Nanobody variants against an alphaproteobacterial OmpA-like domain-containing protein

Target, an OmpA-like domain-containing protein from Alphaproteobacteria: MAEASDGDDSTVKVSGHTDNVPIGFGALYRDNWDLASARASSVVQAVEQSGSLPSERLQAISYGETRPVDDNNTAAGREKNRRIEIEIEF

Starting nanobody (numbered sequentially, not by an antibody scheme): QVQLQESGGGLVQAGGSLRLSCVASGRGADTALVVWFRQAPGKERKFVAAILGRLPMYAESVKGRFTISRDNAKNTVHLQMNSLKPEDTAVYYCHSFSLSDFGEYWGKGTQVTVSS

The predicted pose of the binder on its target:
């Protein structure tokens, strides 16, 4: 039911999340805050470049590993935590 | 290494309907953003509709007539096009962004022709 269009004034918030596995030494990202930021910002950039929403209606947010939705002690739970979340605000 | 394949294009009379599909395959096929663009002859490619996760987004020119949806079980995005007009005539392209590799991918396009 929720949708956004170039004719409304909604804001789309893209939130990045990780599991609790530390970033390996020498990796591109320094920690899970950076990785979650890259997820969110890359999605926002892709939306912006597609022309589907103007830049001022997009937000990128990083939560790092701090907002798990499932058990970080199982492989299945970690997979669910490695995600983006999308919220729309009017 | 994502491959996108569009289908469902064709010739239809004005007022008719078509359902386009974009199937993603290959490693990283779980795509975060899928966008439909269209390009009429001699015109620039234009945004039509997108789906981000499960959030649909529409150009004003198609809102209310087109519906985008996602079937994650089949890695497929659909564009249901109703109340078609001759000005909807174009090649429709599927474009995706994958979180697995931060890559973007394009299909080869499918022709939609709406006769008056």
């Amino acid at each position: 039911m929720a949708e956004a269009s170039d004719g409304d004034d909604s804001t789309v918030k893209v939130s990045g999340h990780t599991d609790n596995v530390p970033i390996g030494f020498g990796a591109l990202y320094r920690d899970n805050w950076d990785l979650a930021s890259a997820r969110a910002s890359s999605v926002v950039q892709a939306v912006e470049q597609s022309g589907s929403l103007p830049s001022e209606r997009l937000q990128a947010i990083s939560y790092g590993e701090t907002r798990p939705v499932d058990d970080n002690n199982t492989a299945a739970g970690r997979e669910k935590n490695r995600r983006i979340e999308i919220e729309i605000e009017f | 290494q994502v491959q996108l394949q569009e289908s469902g294009g064709g010739l239809v009379q004005a007022g008719g309907s078509l359902r386009l599909s974009c199937v993603a395959s290959g490693r990283g096929a779980d795509t975060a953003l899928v966008v439909w663009f269209r390009q009429a002859p001699g015109k620039e490619r234009k945004f039509v509709a997108a789906i981000l996760g499960r959030l649909p987004m529409y150009a004003e020119s198609v809102k209310g007539r087109f519906t985008i949806s996602r079937d994650n079980a089949k890695n497929t995005v659909h564009l249901q096009m109703n109340s078609l007009k001759p000005e909807d005539t174009a090649v429709y392209y599927c474009h995706s962004f994958s979180l697995s590799d931060f890559g973007e991918y394009w299909g080869k396009g499918t022709q939609v022709t709406v006769s008056s």

All structures and binding outcomes here were predicted by computation, and none came from an assay.

1. With Gly53Leu, Met57Tyr and Phe97Ser, predicted binding ranked far below that of the parent sequence (the best so far, here the starting nanobody). Met57 had rested against target Ala4, Ser52 and Leu53, Phe97 against target helix residues Ser42, Val43 and Ala46, and Gly53 had grazed target Ile86. The variant could not be placed reliably, and no single change could be blamed.

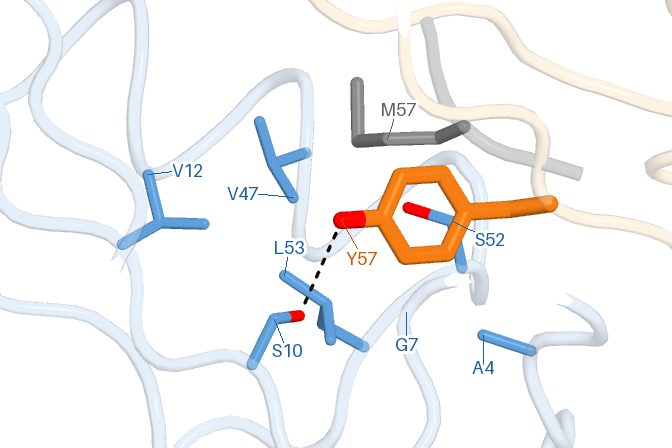
Met57Tyr near target Ala4, Ser52 and Leu53, with the old side chain gray, the new one orange and target residues blue. Here and below, any dashes link polar atoms that lie close in one sampled model; some don't hold up in repeat predictions, and the text doesn't count them.

2. After Phe97Val alone, modelled binding moved downward from the parent sequence. In CDR3, the smaller valine only brushed target Ser42 and Ala46, and CDR2 lost packing against target Glu3 and Ala4. A new contact between binder Ala32 and target Ile84 apparently did not compensate.

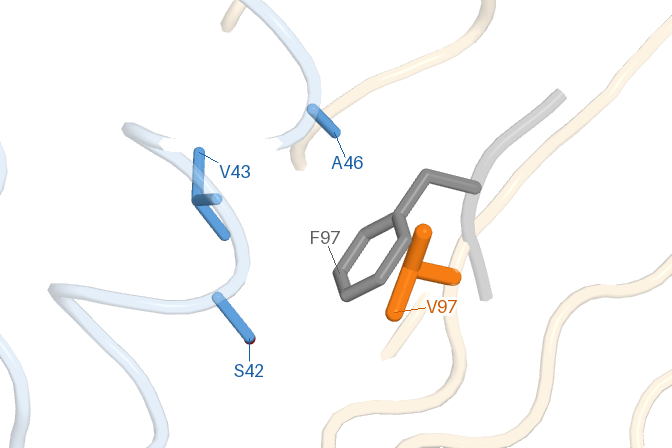
Phe97Val beside target Ser42, Val43 and Ala46.

3. Benchmarked against the parent sequence, the variant with Val35Thr, Leu52Pro and Phe102Arg ranked far lower for predicted binding. Val35 had touched target Ser50, Leu52 target Val43, Val47 and Ile86, and Phe102 target Ala38. No dependable complex emerged. Proline may have distorted CDR2, but its effect was not isolated.

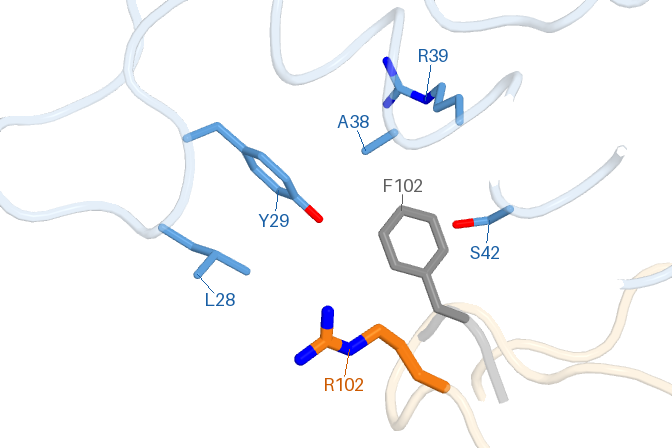
Phe102Arg, overlaid on the parent sequence's pose, near target Tyr29, Ala38 and Arg39.

4. Relative to the parent sequence, Thr31Val, Ser100Tyr and Glu104Arg were predicted to favor complex formation, and all three were carried forward. None of the old residues had held a steady contact. Only Arg104 gained any, lying against target Ala46 and hydrogen-bonding to target Gln49, while the binder's hydrogen bonds to target Ala4 and Ser5 disappeared. Arginine's reach plausibly helped, although the credit belonged to the set.

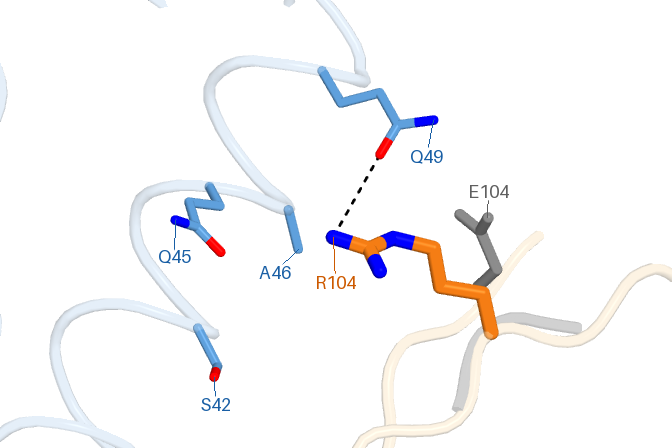
Glu104Arg beside target Ala46 and Gln49.

5. The variant with Gly53Phe, Leu55Gly and Phe102Ile was expected to bind far less strongly than the parent sequence. Leu55 had met target Ala4, Val12 and Ile88, and Phe102 target Ala38, Arg39 and Ser42. Trimming both while adding bulk near target Ile86 may have spoiled the fit, but the variant's placement was too uncertain to tell.

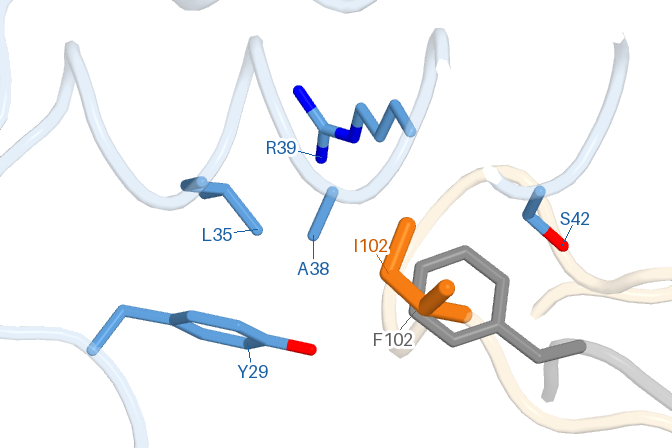
Phe102Ile near target Ala38, Arg39 and Ser42.

6. With Leu52Tyr, the binder ranked far below the parent sequence in predicted binding. Leucine had nestled among target Val43, Val47 and Ile86, where helix meets strand, whereas tyrosine gave no trustworthy arrangement. That aliphatic patch probably could not accommodate a larger ring with a polar tip.

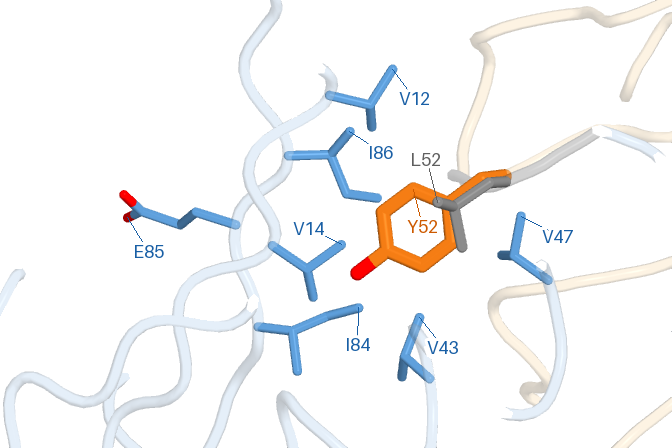
Leu52Tyr, overlaid on the parent sequence's pose, among target Val43, Val47 and Ile86.

7. When Phe97Val was tried again, modelled binding moved upward from the parent sequence, and the change was kept. Of target Ser42, Val43 and Ala46, valine retained only Ser42. However, binder Ala32 reached target Ile84, and binder Leu99 traded target Val43 for Arg83 and a backbone hydrogen bond to Arg39. The reversal from variant 2 suggested that the changes inherited from variant 4 let CDR3 settle differently around a smaller residue.

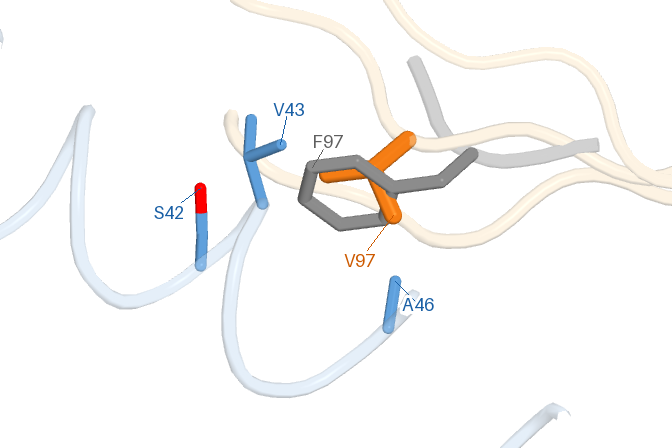
Phe97Val with target Ser42, Val43 and Ala46.

8. Compared with the parent sequence, the Leu55Glu variant ranked far lower for computed binding. Leucine had covered target strand residues Val12 and Ile88, and glutamate left no convincing binding mode. Burying a carboxylate against those hydrocarbon side chains would likely cost it its water without supplying a polar partner.

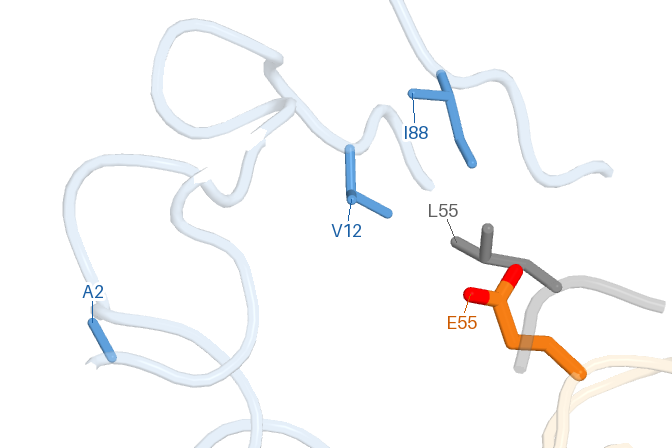
Leu55Glu near target Val12 and Ile88.

9. Gly53Val was predicted to favor complex formation relative to the parent sequence, and was carried forward. Glycine had scarcely reached target Ile86, whereas valine pressed against both Ile84 and Ile86. Binder Leu55 also gained target Ile86, though binder Val97 left target Ser42. A compact hydrophobic side chain seemed to fill unused space over the strand.

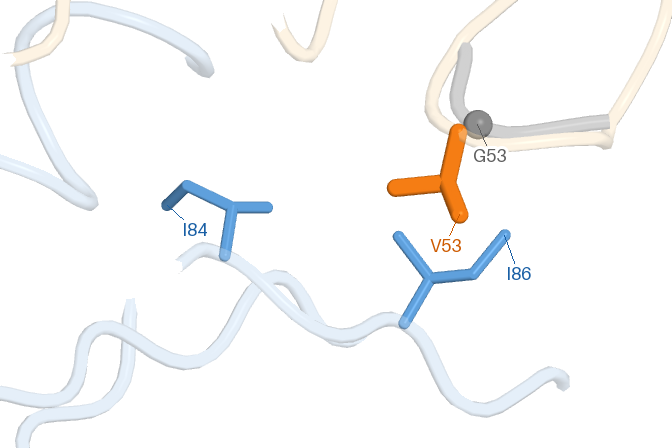
Gly53Val against target Ile84 and Ile86.

10. The Phe102Gln variant was expected to bind about as strongly as the parent sequence, and was not kept. Phenylalanine had spanned target Tyr29, Leu35, Ala38, Arg39 and Ser42. Glutamine gave up Leu35 and Arg39 but hydrogen-bonded to Tyr29, which may have offset the lost packing.

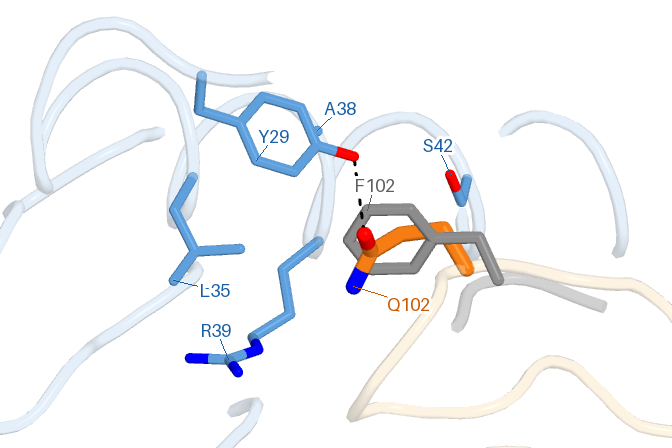
Phe102Gln with target Tyr29, Leu35, Ala38, Arg39 and Ser42.

11. With Leu99Asp, predicted binding ranked below that of the parent sequence. Aspartate preserved the backbone hydrogen bond to target Arg39 and packing against Arg39 and Ile84, but lost target Arg83. Despite those arginines, the site apparently valued hydrophobic bulk over a complementary charge.

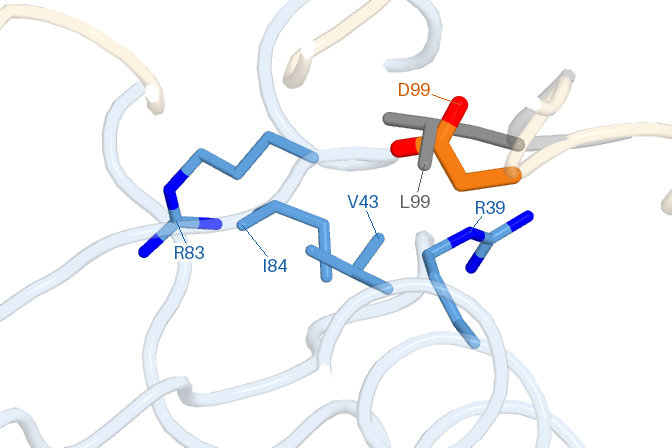
Leu99Asp among target Arg39, Arg83 and Ile84.

12. After Leu52Ile, modelled binding moved sharply downward from the parent sequence. Isoleucine kept target Ile86 and added Val47, while binder Leu55 lost target Ile86 and binder Val97 lost target Val43. Branching closer to the backbone may have displaced its neighbors, but these modest shifts did not explain so large a drop.

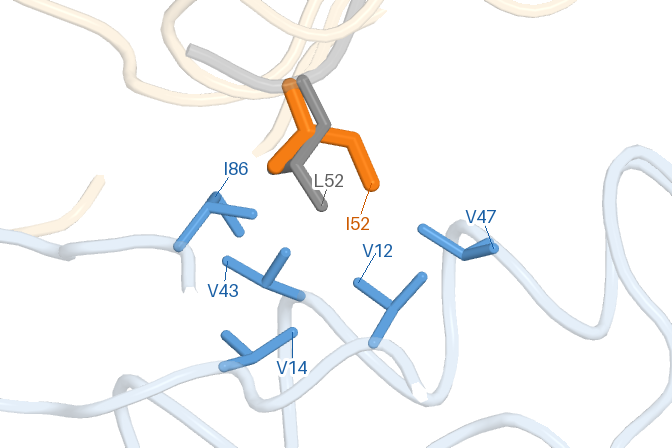
Leu52Ile near target Val43, Val47 and Ile86.

13. Benchmarked against the parent sequence, the Leu99Ile variant ranked about equally for predicted binding, so leucine stayed. Isoleucine lost target Ile84 but held target Arg39 and Arg83, including the backbone hydrogen bond to Arg39. Unlike binder position 52, this site seemed to accept either aliphatic shape.

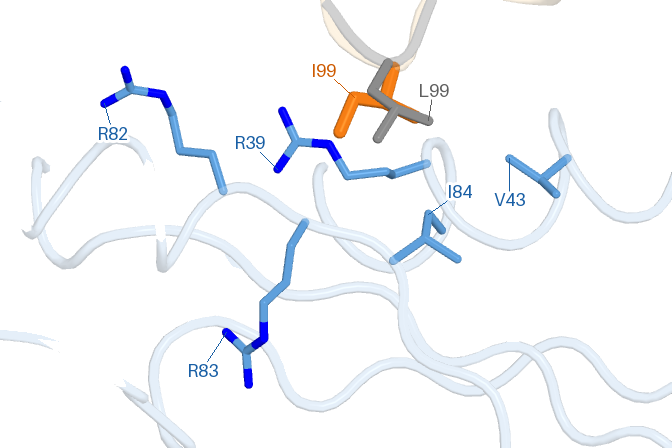
Leu99Ile beside target Arg39, Arg83 and Ile84.

14. Relative to the parent sequence, Arg104His was predicted to leave complex formation essentially unaffected, and arginine stayed. Histidine only skimmed target Ala46 and Gln49, suggesting that arginine's packing and hydrogen bond there were dispensable in this background.

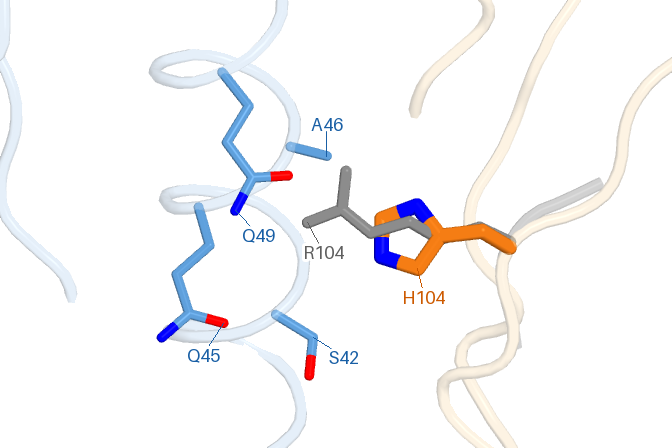
Arg104His near target Ala46 and Gln49.

15. The variant with Met57Leu, Tyr100Pro and Arg104Asn was expected to bind much less strongly than the parent sequence. Leu57 kept methionine's contacts with target Ser52 and Leu53, but Pro100 lost target Arg82, which tyrosine had reached by then, and Asn104 lost target Ala46 and Gln49. Binder Leu99 also lost its backbone hydrogen bond to target Arg39, so proline may have reshaped CDR3, though it was not tested alone.

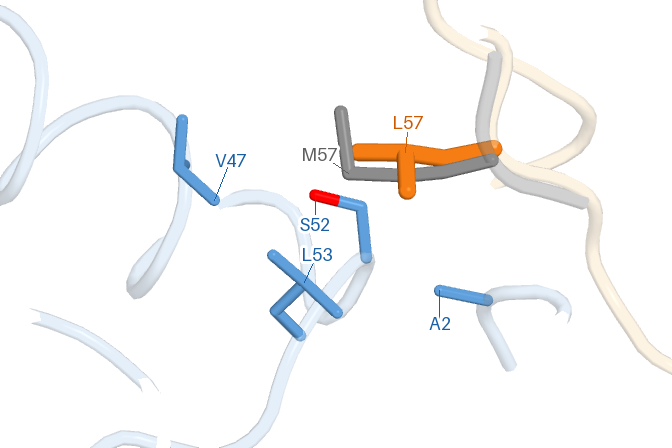
Met57Leu beside target Ser52 and Leu53.

16. With Val35His, Leu99Trp and Tyr100Trp, the binder ranked below the parent sequence in predicted binding. His35 added hydrogen bonds to target Ser50 and Ser52, Trp99 exchanged target Arg83 and Ile84 for Arg82, and Trp100 stayed on Arg82. Packing was also lost between binder Leu55 and target Ile86, so the new hydrogen bonds perhaps could not make up for a poorer overall fit.

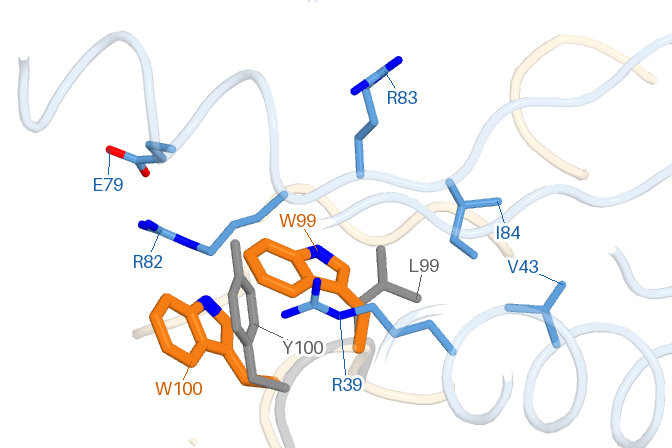
Leu99Trp and Tyr100Trp near target Arg39, Arg82, Arg83 and Ile84.

17. After Arg104Trp, modelled binding moved far downward from the parent sequence. Arginine had lain along target Ala46 and Gln49, but the tryptophan variant could not be positioned with confidence. Since histidine was tolerated, excess bulk seemed a likelier cause than lost charge.

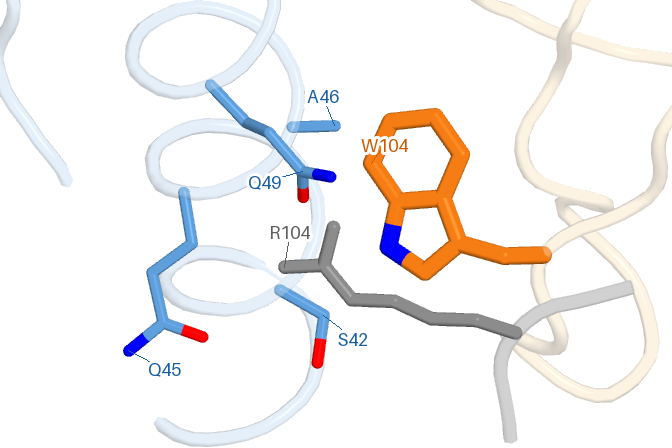
Arg104Trp beside target Gln45, Ala46 and Gln49.

The best design overall was variant 9, which carried Thr31Val, Gly53Val, Phe97Val, Ser100Tyr and Glu104Arg. Its predicted binding ranked far above that of the starting nanobody, and its interface was modelled confidently.

Final sequence: QVQLQESGGGLVQAGGSLRLSCVASGRGADVALVVWFRQAPGKERKFVAAILVRLPMYAESVKGRFTISRDNAKNTVHLQMNSLKPEDTAVYYCHSVSLYDFGRYWGKGTQVTVSS

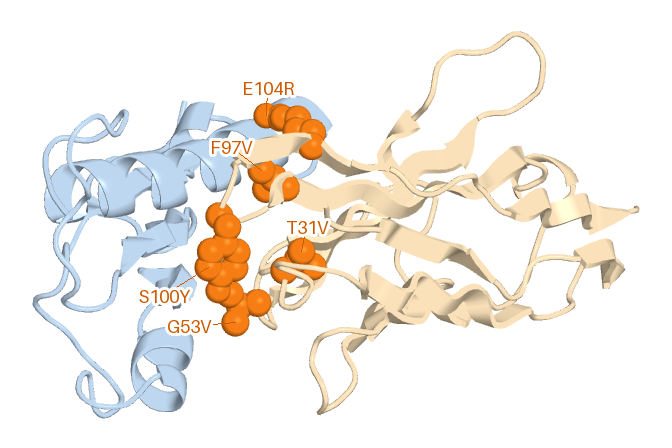
The final complex, with the target pale blue, the binder pale orange and side chains changed from the start as orange spheres.

The predictions favored closely fitted aliphatic side chains in CDR2, with binder Leu52, Val53 and Leu55 covering target strand residues Val12, Ile84, Ile86 and Ile88. Binder Ala32 also met target Ile84, while binder Leu33, Val35, Phe37, Phe47 and Met57 formed a hydrophobic face over the target's helix end and following loop, between Ala46 and Leu53.

In CDR3, they favored valine at 97 against target Val43, but only once Val31, Tyr100 and Arg104 were present in the binder. They supported leucine or isoleucine at 99 beside target Arg39 and Arg83, phenylalanine or glutamine at 102 near target Tyr29, and arginine or histidine at 104 near target Gln49.

They disfavored acidic side chains at binder positions 55 and 99, tyrosine or even isoleucine at 52, and tryptophan at 104. Prolines in the binding loops also looked risky, although they appeared only alongside other changes.